Side-chain swaps in a nanobody against a RidA family protein

The target is a RidA family protein from Streptomyces flavofungini: MTGDIRRVSSGGPWEESIGYSRAVALPSGLVLVSGCTSVVDGAIDAGTPYQQTLNAFQVAFDALKKVGLGPEHVVRTRMYLTHARDVEDVGRAHKELFDAVRPAASMLIVSGFIDPSLVVEVEVEAYAPPGAGDGA

The starting binder is a nanobody, numbered sequentially along its chain: QVQLQESGGGLVQPGGSLRLSCAASGSISSIVSMGWYRQTPGNQRELVATIILNRYPIYADSLKGRFTISRENAENTVYLQMNSLKPEDTAIYYCKYILFRRGGGSNDYWGQGTQVTVSS

Here is the predicted structure of the unmutated complex.
């Protein structure tokens, strides 16, 4: 038997069609959240890069809450952008959300995403020692 | 333009309690964060507590358990309940709001500060 790995679903249509989880929580206390984009109430919200970044991290934080964690447990962020001109807006949204936490962070330019209206995708890794983050 | 009104500071004995409030008025759009910082003379402002995206409180580690941040949904108001106050909690307490950015202007707002003094 392997260790106890918890897999979290958010009910999204792509989870079933391409076979992934919204988040995966390891026994060590590490939590990996799949890439999140600007989805509000089940629909893409193709606002400004700043708006999309805030919305995308909201999706990630909701996933962390399902395993008893929150933004204060985030130790790593990655931000994927389609246009270099959006770096300042995405970076400002990141600072507004994480200035109290200060995770390790990367910002990268990519050629695009599955939906062309999206200009940013984010992913997070969170950590809490076993037993520390129980409860929501 | 946004204005912040802090209240609830004052003089209190050790072990006592205070409740700070900060109401935001003016052109209030969506709120990214609302919270409290404090400052003693000669030092930088330090985080006390903040609520991110209206749902995720974060506390300074040393204050967790004694201080509670909360918000009023209908009034754009953030509260800080401070219990078991100690002389080292004496400081000027500032509220800070970050509002959803709509353009190139500032979206960070600070209150003027309210003095909390815990007599030794």
């Amino acid at each position: 038997m392997t260790g106890d790995i918890r897999r979290v679903s958010s009910g999204g249509p792509w989870e079933e069609s391409i076979g992934y989880s919204r988040a995966v929580a390891l026994p060590s206390g590490l939590v990996l959240v799949s890439g999140c984009t600007s989805v509000v109430d089940g629909a893409i919200d193709a606002g400004t890069p700043y708006q999309q970044t805030l919305n995308a991290f909201q999706v990630a934080f909701d996933a962390l809450k399902k395993v008893g964690l929150g933004p204060e447990h985030v130790v790593r962020t990655r931000m994927y952008l389609t246009h270099a001109r959006d770096v300042e807006d995405v970076g400002r949204a990141h600072k507004e959300l994480f200035d109290a936490v200060r995770p390790a962070a990367s910002m990268l330019i990519v050629s695009g995403f599955i939906d062309p209206s999206l200009v940013v995708e984010v992913e997070v890794e969170a950590y809490a020692p076993p037993g520390a983050g129980d409860g929501a | 333009q946004v204005q912040l009104q802090e209240s609830g500071g004052g003089l209190v004995q050790p072990g006592g309690s205070l409740r700070l409030s900060c109401a935001a008025s003016g052109s209030i759009s969506s709120i990214v964060s609302m919270g409290w910082y404090r400052q003693t003379p000669g030092n930088q402002r330090e985080l006390v507590a903040t609520i991110i995206l209206n749902r995720y409180p974060i506390y300074a580690d040393s204050l967790k358990g004694r201080f509670t941040i909360s918000r009023e949904n209908a009034e754009n108001t953030v509260y800080l309940q401070m219990n078991s106050l100690k002389p080292e909690d004496t400081a000027i307490y500032y509220c800070k709001y970050i509002l959803f950015r709509r353009g190139g202007g500032s979206n960070d707002y600070w209150g003027q500060g309210t003095q909390v003094t815990v007599s030794s």

All structures and binding effects here are computed predictions, not laboratory measurements.

What does Y59G do to a binder CDR2 tyrosine that has no lasting contact with the target? The mutant ranks about the same, so the starting design remains the reference. G59 makes no steady contact either. Binder K64 gains a salt bridge to target E72, and binder S106 a hydrogen bond to target E96, with no evident net benefit.

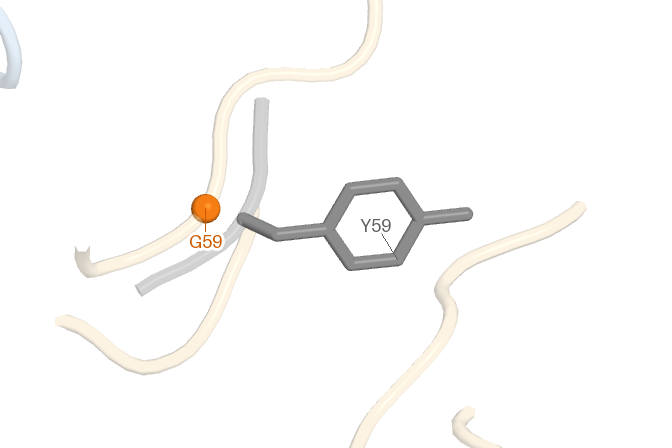
Y59G, with the old side chain gray and the new orange; target residues, blue in other close-ups, are too distant to draw. Here and below, any dashes link polar atoms that lie close in one sampled model; the discussion ignores those that don't recur across predictions.

How does L53Q fare, given that this CDR2 leucine rests against target Q58, F61 and L97? Predicted affinity falls sharply. The mutant cannot be placed reliably on the target, probably because a polar amide suits the greasy F61 and L97 poorly.

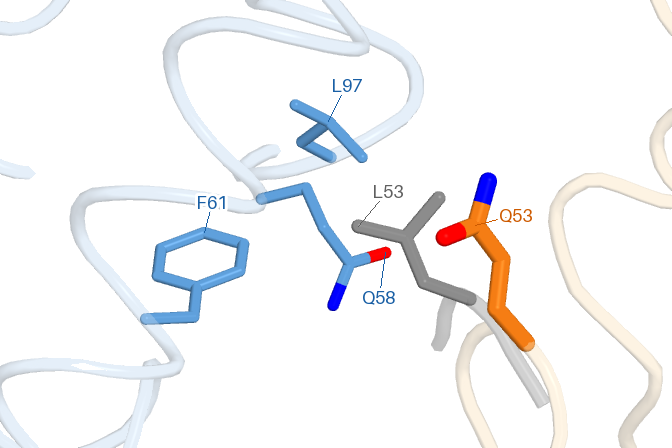
L53Q laid onto the reference pose, beside target Q58, F61 and L97.

Next door, binder I52 touches target L97, so what follows from I52H? The predicted effect is strongly negative. No dependable binding pose emerges, which suggests that a polar ring is a poor substitute for branched hydrocarbon here.

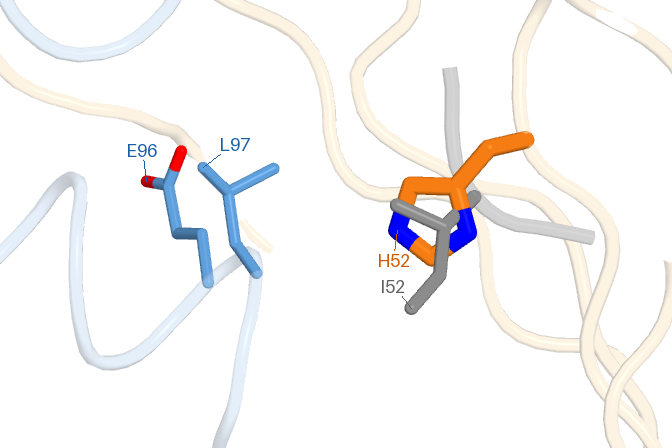
I52H overlaid on the reference pose, with target E96 and L97.

What about G105D, at a CDR3 glycine with no steady target partner? This swap is predicted to boost binding, and the mutant becomes the reference. D105 only grazes target R92, but binder S106 gains hydrogen bonds to target R92 and E96. The aspartate may help by settling the loop and offering negative charge near the arginine.

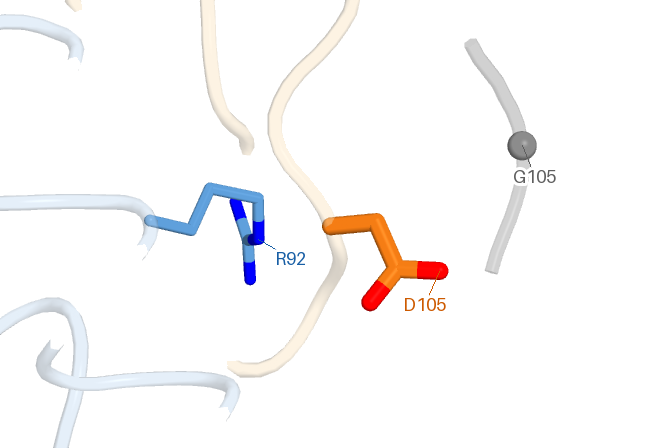
G105D near target R92, with the old binder laid onto the new pose.

What happens when S106V replaces the serine bonded to target R92 and E96? The mutant ranks worse. V106 leans on target Y50 and bonds to R92 through its backbone, while binder I58 gains contact with target V101. Valine has no hydroxyl, and the added packing apparently cannot repay the lost bond to E96.

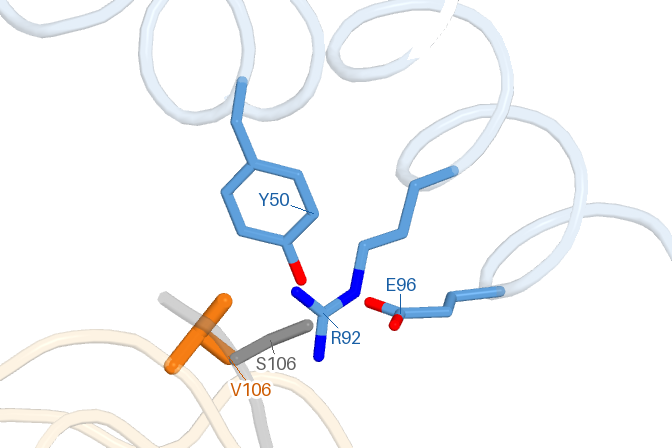
S106V among target Y50, R92 and E96.

Binder V32 in CDR1 meets target L54, while R102 in CDR3 has no regular partner, so what does V32N/R102W do? It is predicted to diminish binding greatly. The modelled complex is too uncertain to read. A polar group against L54 could be responsible, as could the bulky tryptophan, since neither swap is tested alone.

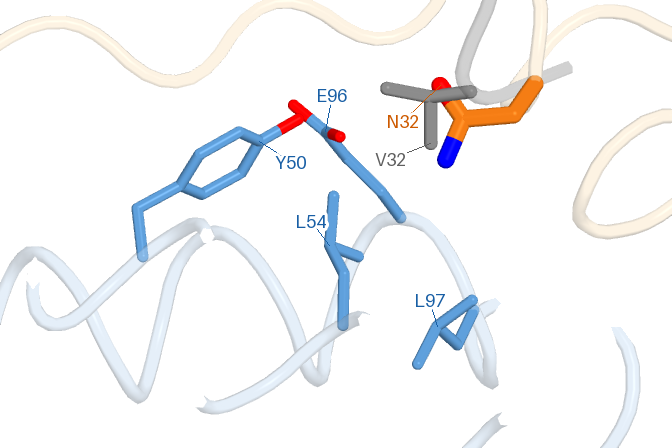
V32N, from V32N/R102W, with target Y50, L54, E96 and L97.

How does the binder respond to L53D/I58F, which replaces the leucine on target Q58, F61 and L97 and an isoleucine that brushes target P71, L97, A100 and V101? Predicted affinity falls steeply, and no trustworthy pose results. A cost for burying charge at position 53 would agree with L53Q, though the larger F58 may contribute.

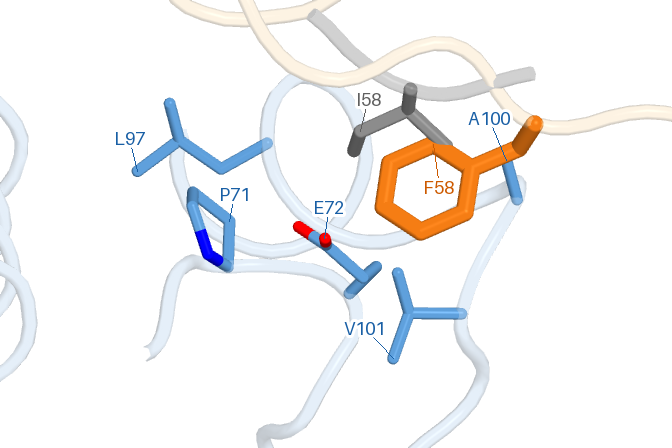
I58F, from L53D/I58F, with target P71, E72, L97, A100 and V101.

Binder Y56 in CDR2 lies against target F61 and P71 and hydrogen-bonds to D62, including its backbone, so what comes of Y56K? The mutant ranks far worse, and its placement is unresolved. Lysine could in principle pair with D62, but it lacks the flat ring that this surface seems to prefer.

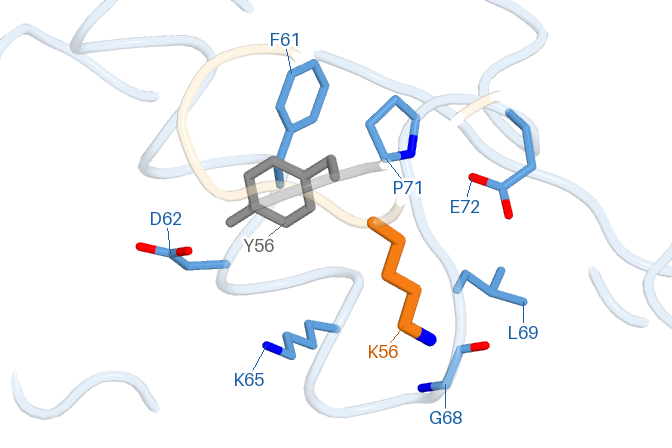
Y56K laid onto the reference pose, with target residues including F61, D62, K65 and P71.

What is the effect of I98H, where the CDR3 isoleucine sits against target E96? The predicted effect is negative. H98 keeps that contact and hydrogen-bonds to target Y50. Binder V32 and S33 also reach E96, but binder S106 loses its bond to it. That bond may matter more than the added contacts.

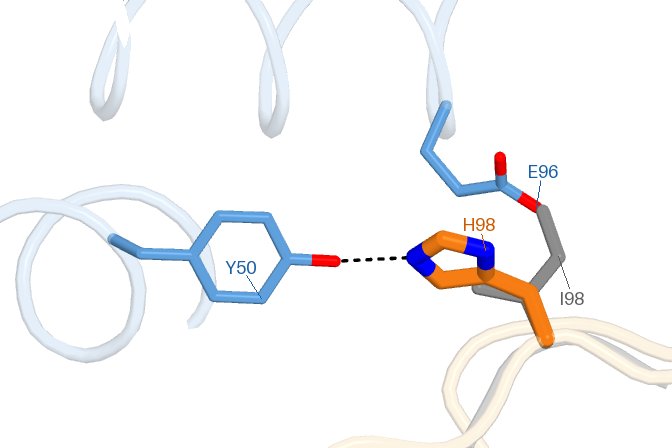
I98H with target Y50 and E96.

What if Y56V puts a small, branched side chain in place of the tyrosine on target F61, D62 and P71? Predicted affinity falls a long way, with no convincing pose. Hydrophobic character alone seems insufficient, perhaps because valine lacks the reach of a ring.

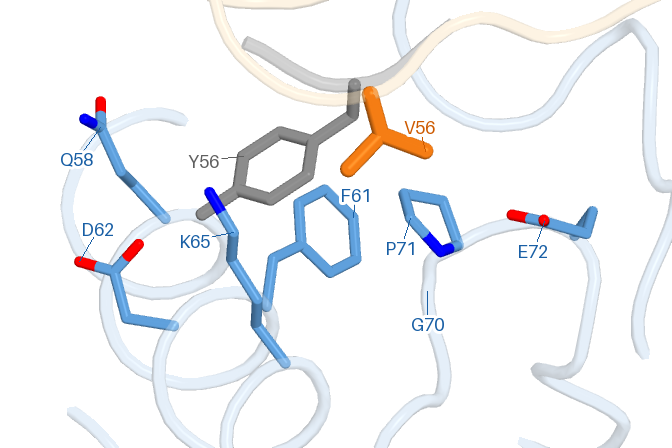
Y56V overlaid on the reference pose, with target residues including F61, D62 and P71.

How does Y56F/F100T do, changing that same tyrosine along with a CDR3 phenylalanine that contacts target Y50, Q51 and L54? It ranks better, and both swaps join G105D in the reference. F56 stays against target F61 and P71 without the bonds to D62, and T100 touches only Y50. The ring at 56 thus appears more important than its hydroxyl, although the gain cannot be assigned to either swap.

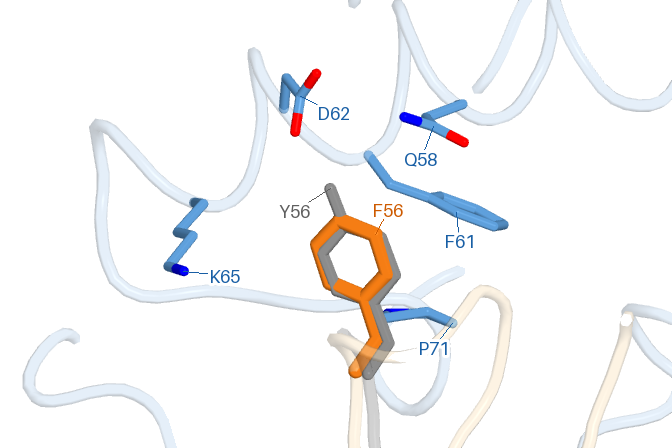
Y56F, from Y56F/F100T, with target Q58, F61, D62, K65 and P71.

Binder I98 still touches target E96, and R101 in CDR3 has no steady contact in this reference, so what does I98T/R101A bring? The pair is predicted to diminish binding. T98 remains on E96 and A101 has no lasting partner, so the contacts do not explain the decline.

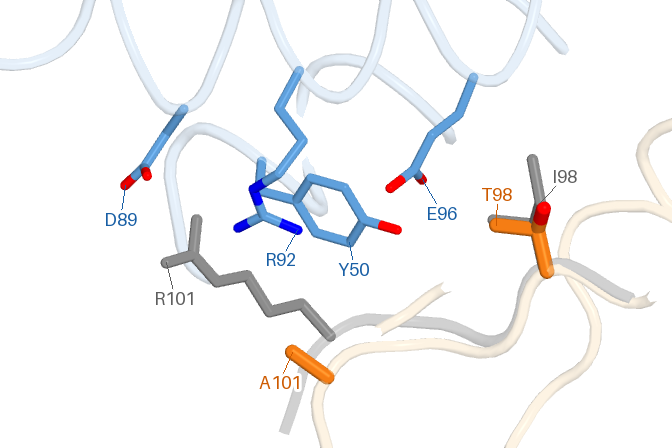
I98T/R101A with target Y50, D89, R92 and E96.

What results from I58Y/T100Y, when binder I58 now lies against target P71, E72 and V101, and binder T100 against target Y50? The predicted effect is strongly negative. Y58 trades P71 for target A100, and Y100 reaches target L54 as well as Y50. Added bulk may disturb the fit, but the contacts show no clear cause.

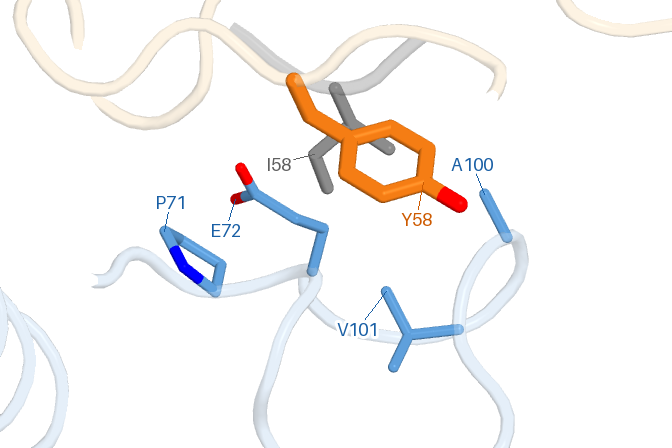
I58Y, from I58Y/T100Y, with target P71, E72, A100 and V101.

What does Y59G do in the current reference, where the tyrosine still has no stable target contact? Predicted affinity rises, and the swap is carried forward. The G59 backbone hydrogen-bonds to target E72, while binder F56 gains contact with target D62 and binder S106 with target Y50. Glycine may let the backbone approach E72. Since the same swap is neutral in the starting design, its benefit seems to depend on the intervening changes.

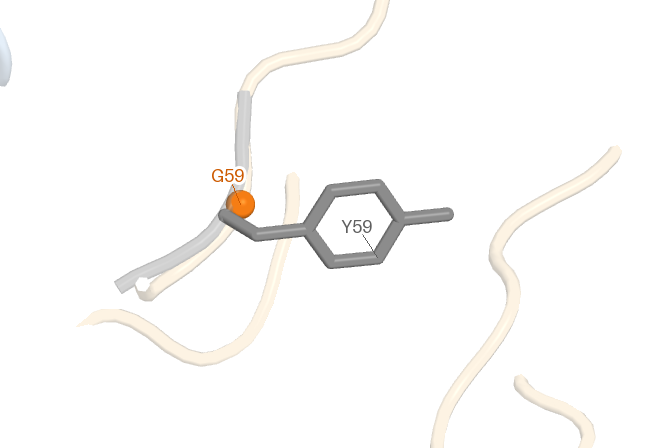
Y59G in the updated reference, with no target residue near enough to draw.

With binder I98 against target E96 and binder T100 just skimming target Y50, how does I98M/T100S fare? It ranks far worse, and its position on the target is uncertain. Both swaps remove beta branching, which might loosen CDR3, but their effects cannot be separated.

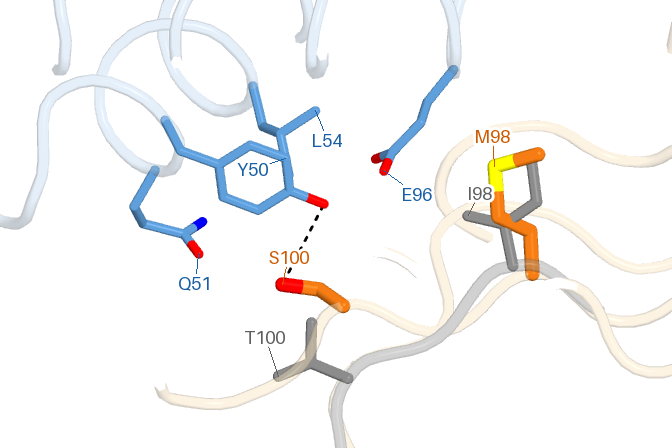
I98M/T100S with target Y50, Q51, L54 and E96.

The best design overall carries Y56F/Y59G/F100T/G105D. It ranks far better than the start, and its interface is predicted with moderate confidence.

Its sequence is: QVQLQESGGGLVQPGGSLRLSCAASGSISSIVSMGWYRQTPGNQRELVATIILNRFPIGADSLKGRFTISRENAENTVYLQMNSLKPEDTAIYYCKYILTRRGGDSNDYWGQGTQVTVSS

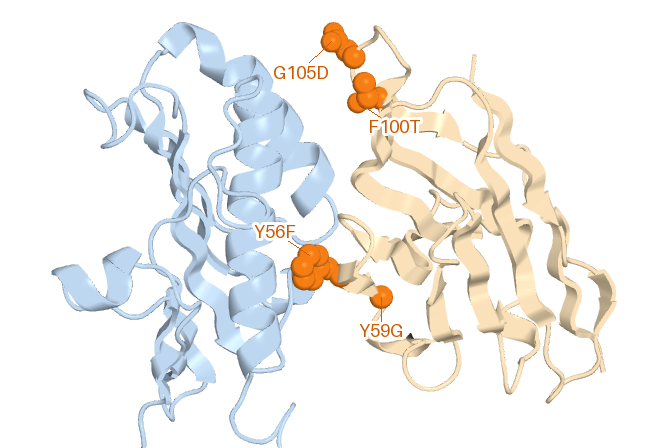
The final complex, with the target pale blue, the binder pale orange and the side chains that differ from the start as orange spheres.

Against this target, the predictions favor a hydrophobic CDR2 on the surface formed by target F61, P71 and L97: isoleucine at binder position 52, leucine at 53 and an aromatic ring at 56. Binder I58 and V32 add packing, though they are changed only in paired swaps. Polar contacts surround this core. Binder R55 forms a salt bridge with target D62, while binder K64 and the backbone of G59 engage target E72.

In CDR3, the predictions favor isoleucine at 98 against target E96, and serine at 106 bonding to target R92 and E96, with aspartate beside it at 105. Threonine serves at 100 when accompanied by F56. They argue against polar or charged residues at binder positions 52 and 53, and against losing the ring at 56 or the hydroxyl at 106. Extra contacts alone are a poor guide, since several mutants gain them and still rank worse.